# Side-chain choices for a minibinder against an Aspergillus STI1/HOP DP domain protein

The target is a STI1/HOP DP domain-containing protein from Aspergillus, possibly just one domain of it. Its site is mostly helical, with a methionine-rich patch, a glycine loop, and aromatic and charged side chains. All structures and binding effects described here come from computational prediction, not laboratory measurement.

Target sequence: MTDANTIQTLDTRVGELLAAIESHPMMTGPQPHPTGFYIHDFIRNTHTKLRSLDAQKLQAADPATVKEFQDIRGRNMLAEQLIEGNGPMAQMMLMMGGGPLDFGDTIKQKAREVNAV

Starting binder, 67 residues: MKLSRREREREKRRIRRAMRKAVRAFLRQQGFDPDALAREFLNEDEPSEAYPQFMDYMLEKYLKARQ

Predicted complex (target, then binder):
């Protein structure tokens, strides 16, 4: 059973991850890096979905709401995979010529902390 | 080597399919619903101005690597 403390902790950590990305030099220049911009937008939409969850239905284990929460978890895991730059998604991007974007240790650590909740 | 407009769109579709396959595989391995989340990541349900810029960037990198 997911409780309100877990949801609040996750909300805080996703917000911190977003702030770290926004502050990175790849995002603060005249044109934000397209990969960074896309991943930031994906995480921001995930944050909105998290804030839209019906906490009472989640605590009551309403099946549709539980699935929404699991999907939010999946979005965060995918985002971390992309940020880490060392898994199957990073390998696919290398094969297609895109190459990994180096988010740096701060952003990677924030992404790991989101998914440690 | 320059690609026609039609050829560029074909390569974007190839890139998209490769991304969908990788995203689905990762999500399935982690125990999440692969179909819904791959659609959301690939911007099929939630319009985003960031997605076209991302796809153009990926195509440019792909073509440069192949040149």
């Amino acid at each position: 059973m997911t409780d309100a403390n877990t949801i609040q902790t996750l909300d805080t950590r996703v917000g911190e991850l977003l702030a770290a990305i926004e502050s990175h030099p790849m995002m603060t220049g005249p044109q934000p890096h397209p990969t960074g911009f896309y991943i930031h937008d994906f995480i921001r939409n995930t944050h909105t979905k998290l804030r839209s969850l019906d906490a009472q239905k989640l605590q009551a284990a309403d099946p549709a709401t539980v699935k929404e929460f699991q999907d939010i978890r999946g979005r965060n895991m995918l985002a971390e995979q992309l940020i880490e730059g060392n898994g199957p998604m990073a390998q696919m991007m290398l094969m297609m010529g895109g190459g990994p974007l180096d988010f740096g240790d701060t952003i990677k650590q924030k992404a790991r902390e989101v998914n440690a909740v | 080597m320059k690609l026609s407009r039609r050829e560029r769109e074909r390569e974007k579709r190839r890139i998209r399919r490769a991304m969908r396959k990788a995203v689905r595989a990762f999500l399935r391995q982690q125990g999440f619903d692969p179909d819904a989340l791959a659609r959301e990541f690939l911007n099929e349900d939630e319009p985003s101005e960031a997605y076209p810029q991302f796809m153009d960037y990926m195509l440019e990198k792909y073509l440069k690597a192949r040149q």

Target residues are always labelled as such; all others belong to the binder. Each variant is made from the running best and compared with it.

## 1. K61V/Y62L

In helix 3, K61 lies against target G97 and G98, and Y62 against target M96. Should K61V/Y62L go into the affinity-maturation round?

Result: No; it seems to undermine predicted binding severely. No reliable binding pose emerges, and this pair alone cannot show which substitution is responsible.

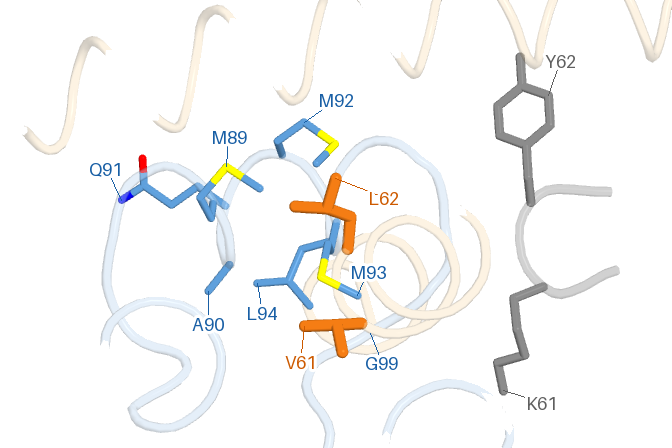
K61V/Y62L laid onto the earlier pose, with old side chains gray, new ones orange, and target residues, including M92, M93 and G99, blue. The close-ups each come from a single predicted structure, whose polar contacts are dashed; some don't hold up in repeat predictions, and the text doesn't count them.

## 2. A18M/F26A

In helix 1, A18 only grazes target M92 and M96, while F26 rests on target M77, L78 and Q81. With A18M/F26A, is binding tightened or loosened?

Result: Tightened, by the look of the prediction, and both substitutions carry forward. M18 packs against target M96. A26, A22 and A25 meet target P88, and Q30 reaches target M77, while F32 loses target Q70. The longer methionine and smaller alanine may let the helix seat better, though neither can be credited separately.

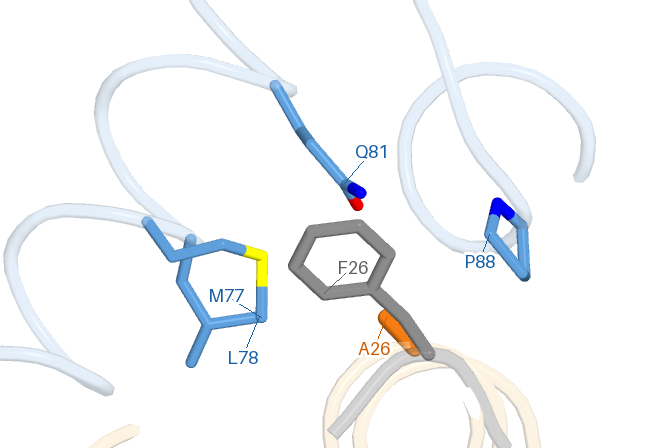
F26A with target M77, L78, Q81 and P88.

## 3. E49L

E49, in the loop before helix 3, just brushes target F37. Does binding get worse or better with E49L?

Result: Much worse, most likely, as the prediction no longer places the binder reliably. So slight a contact does not explain the loss; perhaps the loop needs a polar residue here.

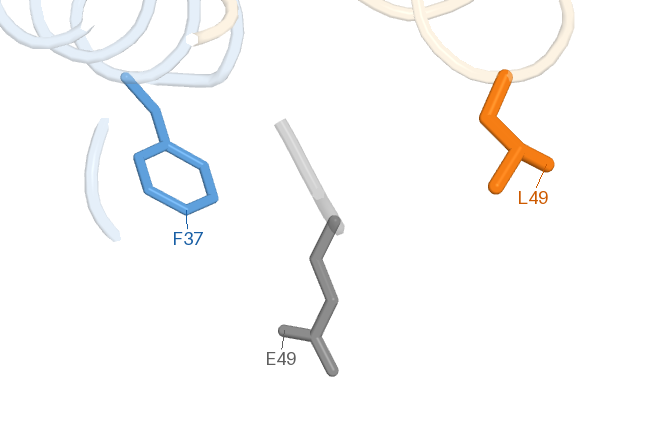
E49L laid onto the earlier pose, with target F37.

## 4. K61M

K61 sits in helix 3 against the target's G97 and G98 loop. K61M: keep or toss, binding-wise?

Result: Toss; predicted binding worsens sharply. M61 hardly reaches target M96 and G98. Although M58 gains target M92, L27 loses target G74, and D33 loses its salt bridge to target K67. Lysine's charged tip may suit the loop's exposed backbone better than a nonpolar chain does.

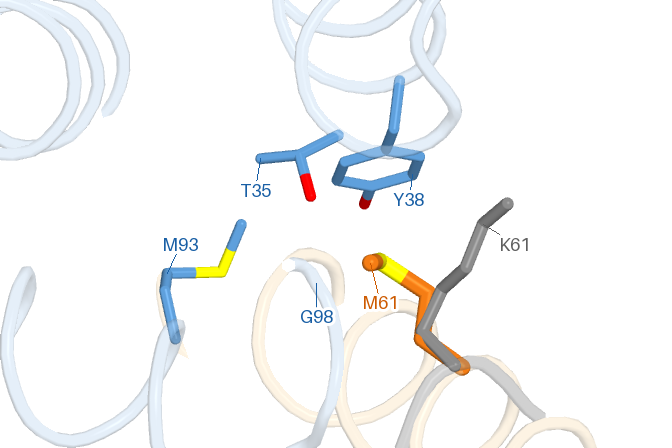
K61M with target T35, Y38, M93 and G98, the old binder laid onto the new pose.

## 5. Y62L

Y62, in helix 3, leans on target M96. Should Y62L go into the affinity-maturation round?

Result: Optional; predicted binding seems unaffected, and the running best retains tyrosine. L62 also packs against target M96, so the ring appears dispensable. This points to K61V as the problem in variant 1, although the background differs.

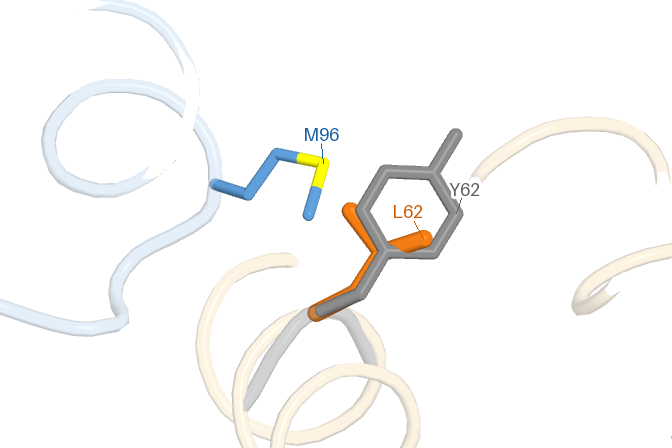
Y62L with target M96.

## 6. E46R

E46, in the loop after helix 2, hydrogen-bonds to target N45. With E46R, is binding tightened or loosened?

Result: Greatly loosened, by the look of the model, which finds no dependable pose. In the starting design E46 forms salt bridges with target K49 and R75, so arginine probably brings positive charge into an already positive area.

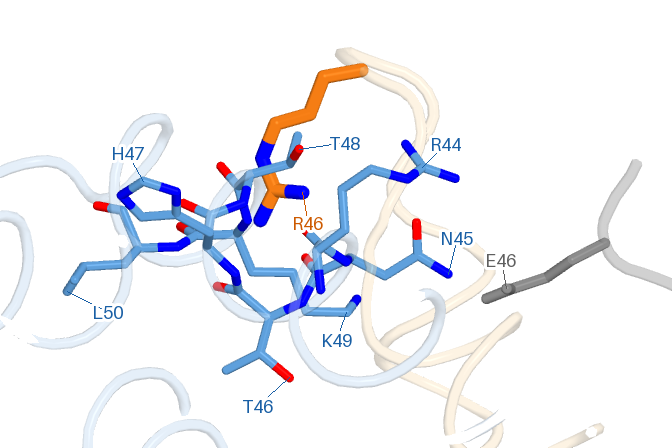
E46R laid onto the earlier pose, with target residues including R44, N45 and K49.

## 7. A22L/E46I

A22 in helix 1 touches target P88 and M89, and loop residue E46 hydrogen-bonds to target N45. Does binding get worse or better with A22L/E46I?

Result: Far worse, the prediction suggests, with the binder's placement uncertain. Leucine may crowd a close-fitting spot, and isoleucine lacks glutamate's charge and hydrogen-bonding ability. Either or both could be responsible.

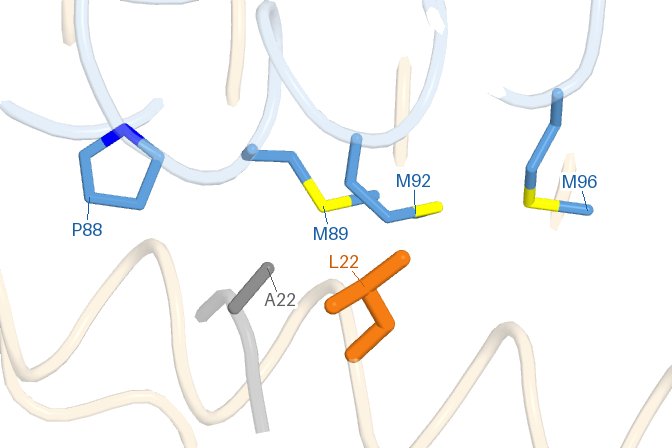
A22L laid onto the earlier pose, with target P88, M89, M92 and M96.

## 8. F41V/M58F

F41 in helix 2 contacts target Y38, F42, L78, L82 and M89, while M58 in helix 3 contacts target M93 and M96. F41V/M58F: keep or toss?

Result: Either. Computed binding is about the same, so the running best stands. V41 preserves the backbone hydrogen bond to target Y38 but packs only against target F42. F58 spreads across target M92, M93, M96 and G98. The changes may offset each other, or each may matter little.

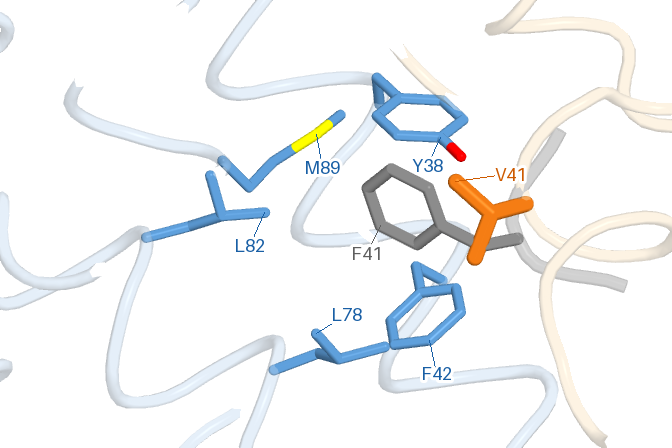
F41V with target Y38, F42, L78, L82 and M89.

## 9. F32V

F32, in the loop after helix 1, covers target R73, G74 and M77. Should F32V go into the affinity-maturation round?

Result: No; it is predicted to undermine binding badly. V32 reaches only target G74, L27 loses that same glycine, and D33 loses its salt bridge to target K67. Glycine leaves a shallow patch on a helix, which a broad ring probably fills better than valine.

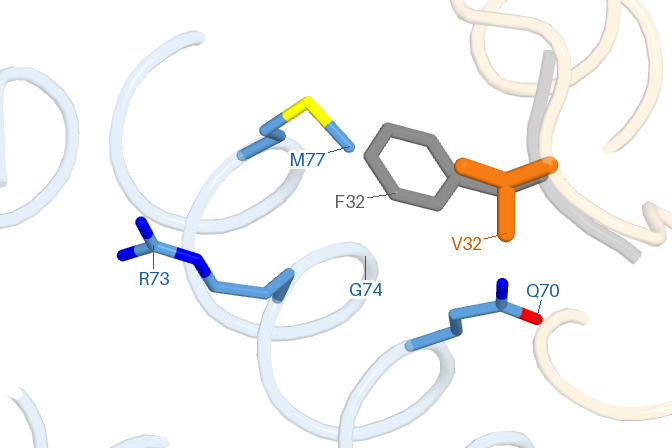
F32V with target Q70, R73, G74 and M77.

## 10. M58R

M58, in helix 3, nestles against target M93 and M96. With M58R, is binding tightened or loosened?

Result: Loosened a great deal, going by the prediction, which yields no trustworthy pose. Burying a charge among nonpolar methionines is probably costly.

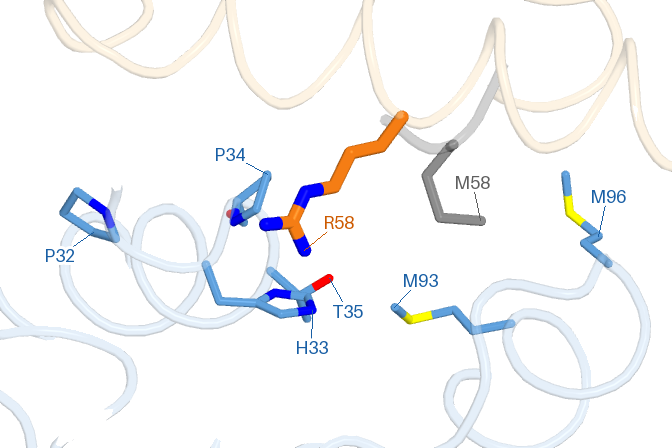
M58R laid onto the earlier pose, with target residues including T35, M93 and M96.

## 11. K61Y

K61 of helix 3 meets target G97 and G98. Does binding get worse or better with K61Y?

Result: Worse, most likely, according to the model. Y61 retains both glycine contacts and adds target G99; L27 gains target M77, while A22 loses target P88. Wider contact with the loop apparently cannot replace lysine's flexible, charged end, consistent with K61M.

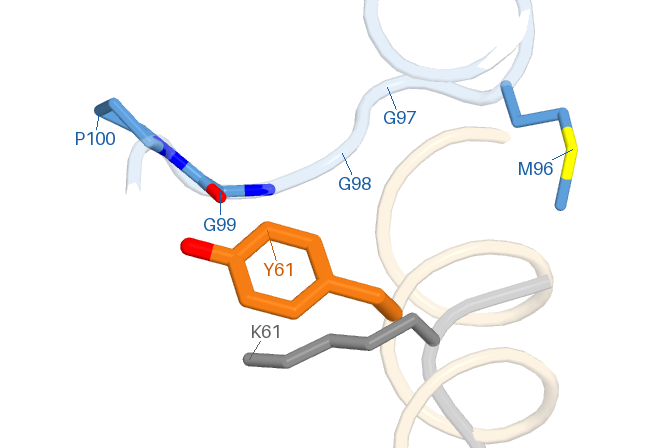
K61Y with target M96, G97, G98, G99 and P100.

## 12. M19Q

M19, in helix 1, presses against target M89 and M92. M19Q: keep or toss, binding-wise?

Result: Toss; modelled binding worsens greatly, and no convincing complex forms. Glutamine is close to methionine in size, so its polar amide is the likely mismatch with this hydrophobic patch.

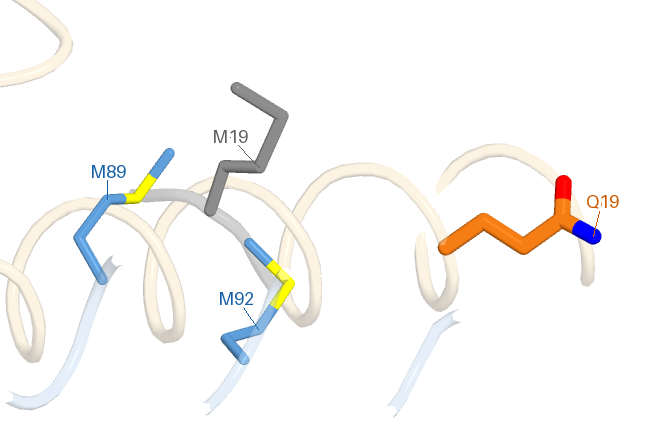
M19Q laid onto the earlier pose, with target M89 and M92.

## 13. A65W

A65, near the end of helix 3, makes only glancing contact with target M96. Should A65W go into the affinity-maturation round?

Result: No; it seems to undermine computed binding heavily, leaving the pose unresolved. Tryptophan may be too bulky here, though the original contact is too slight to establish a cause.

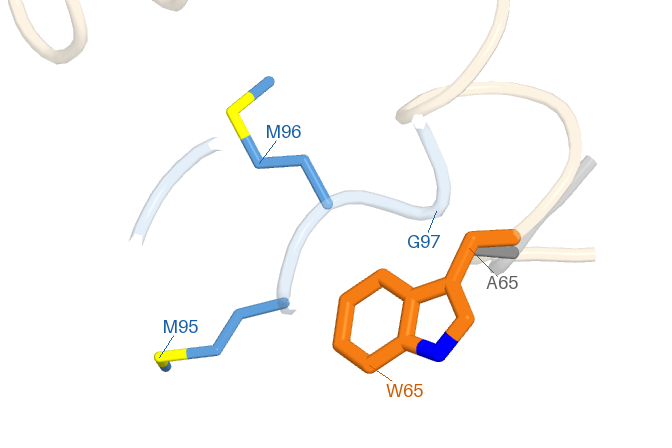
A65W laid onto the earlier pose, with target M95, M96 and G97.

## 14. M58F

M58 faces target M93 and M96 from helix 3. With M58F alone, is binding tightened or loosened?

Result: Seemingly neither in the prediction, so methionine stays. F58 keeps both contacts and adds target M92 and G98 without evident benefit. Either hydrophobic side chain appears adequate. Comparison with variant 8 also suggests that F41V costs little, at least alongside F58.

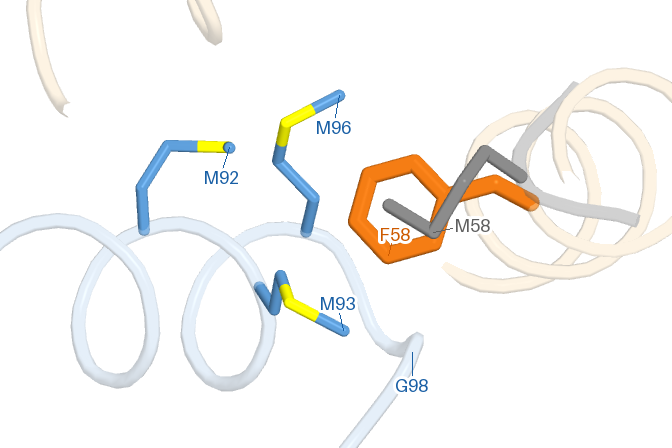
M58F with target M92, M93, M96 and G98.

## 15. E40S

E40, in helix 2, forms a salt bridge with target R75. Does binding get worse or better with E40S?

Result: Better, most likely, as modelled, and E40S joins the running best. S40 hydrogen-bonds to target R75, and A26 gains a backbone hydrogen bond to target Q81. L27 shifts from target G74 to target M77, which Q30 releases. The shorter side chain may allow better seating while still giving the arginine a polar partner.

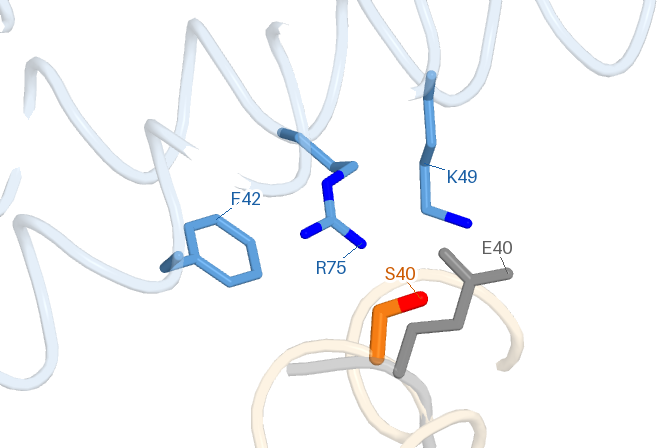
E40S with target F42, K49 and R75.

## 16. L27A

L27, in helix 1, now rests on target M77. L27A: keep or toss?

Result: Keep; predicted binding improves, and L27A carries forward. A27 scarcely touches target M77, but Q30 regains it. L37 trades target D71 for target L78, and E46 forms a salt bridge with target R75. A26 loses its hydrogen bond to target Q81, and A50 loses target D41. Removing bulk may let the neighbouring residues settle more favorably.

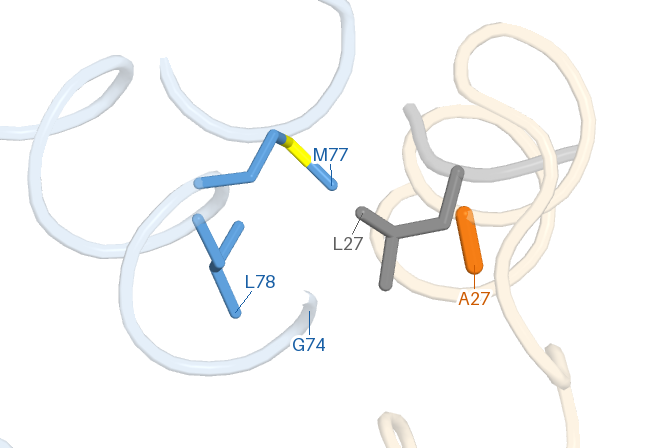
L27A with target G74, M77 and L78.

## The overall best design

The best design carries A18M/F26A/L27A/E40S. It is predicted to bind far better than the start, and its interface is modelled with confidence.

Sequence: MKLSRREREREKRRIRRMMRKAVRAAARQQGFDPDALARSFLNEDEPSEAYPQFMDYMLEKYLKARQ

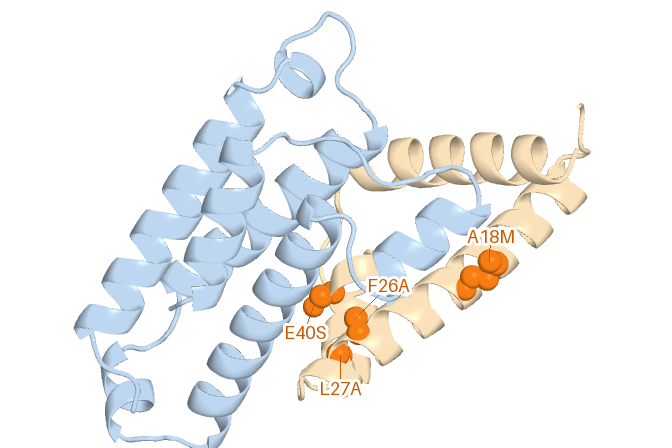
The whole final complex, with the target pale blue, the binder pale orange, and side chains that differ from the start as orange spheres.

## What this target wants from a binder

The predictions favor hydrophobic side chains against target M89, M92, M93 and M96, supplied by I15, M18, M19, V23, M58 and Y62. Position 58 also accepts phenylalanine, and position 62 leucine. They favor a small-sided stretch of helix 1, with alanines at 22, 25 and 26 against target P88 and at 27 near target M77, although only A27 is tested alone.

Elsewhere, they favor an aromatic ring at 32 over target G74, serine at 40 beside target R75, glutamate at 46 near target K49 and R75, and lysine at 61 against the glycine loop. F41, A50, Y51 and F54 surround target Y38, though valine at 41 is tolerated alongside F58.

The predictions argue against polar or charged replacements at 19 and 58, a positive charge at 46, hydrophobic replacements for E49 or K61, shrinking F32, and a bulky ring at 65. Extra contacts alone do not ensure better predicted binding: at 27 and 40, the smaller side chain is favored.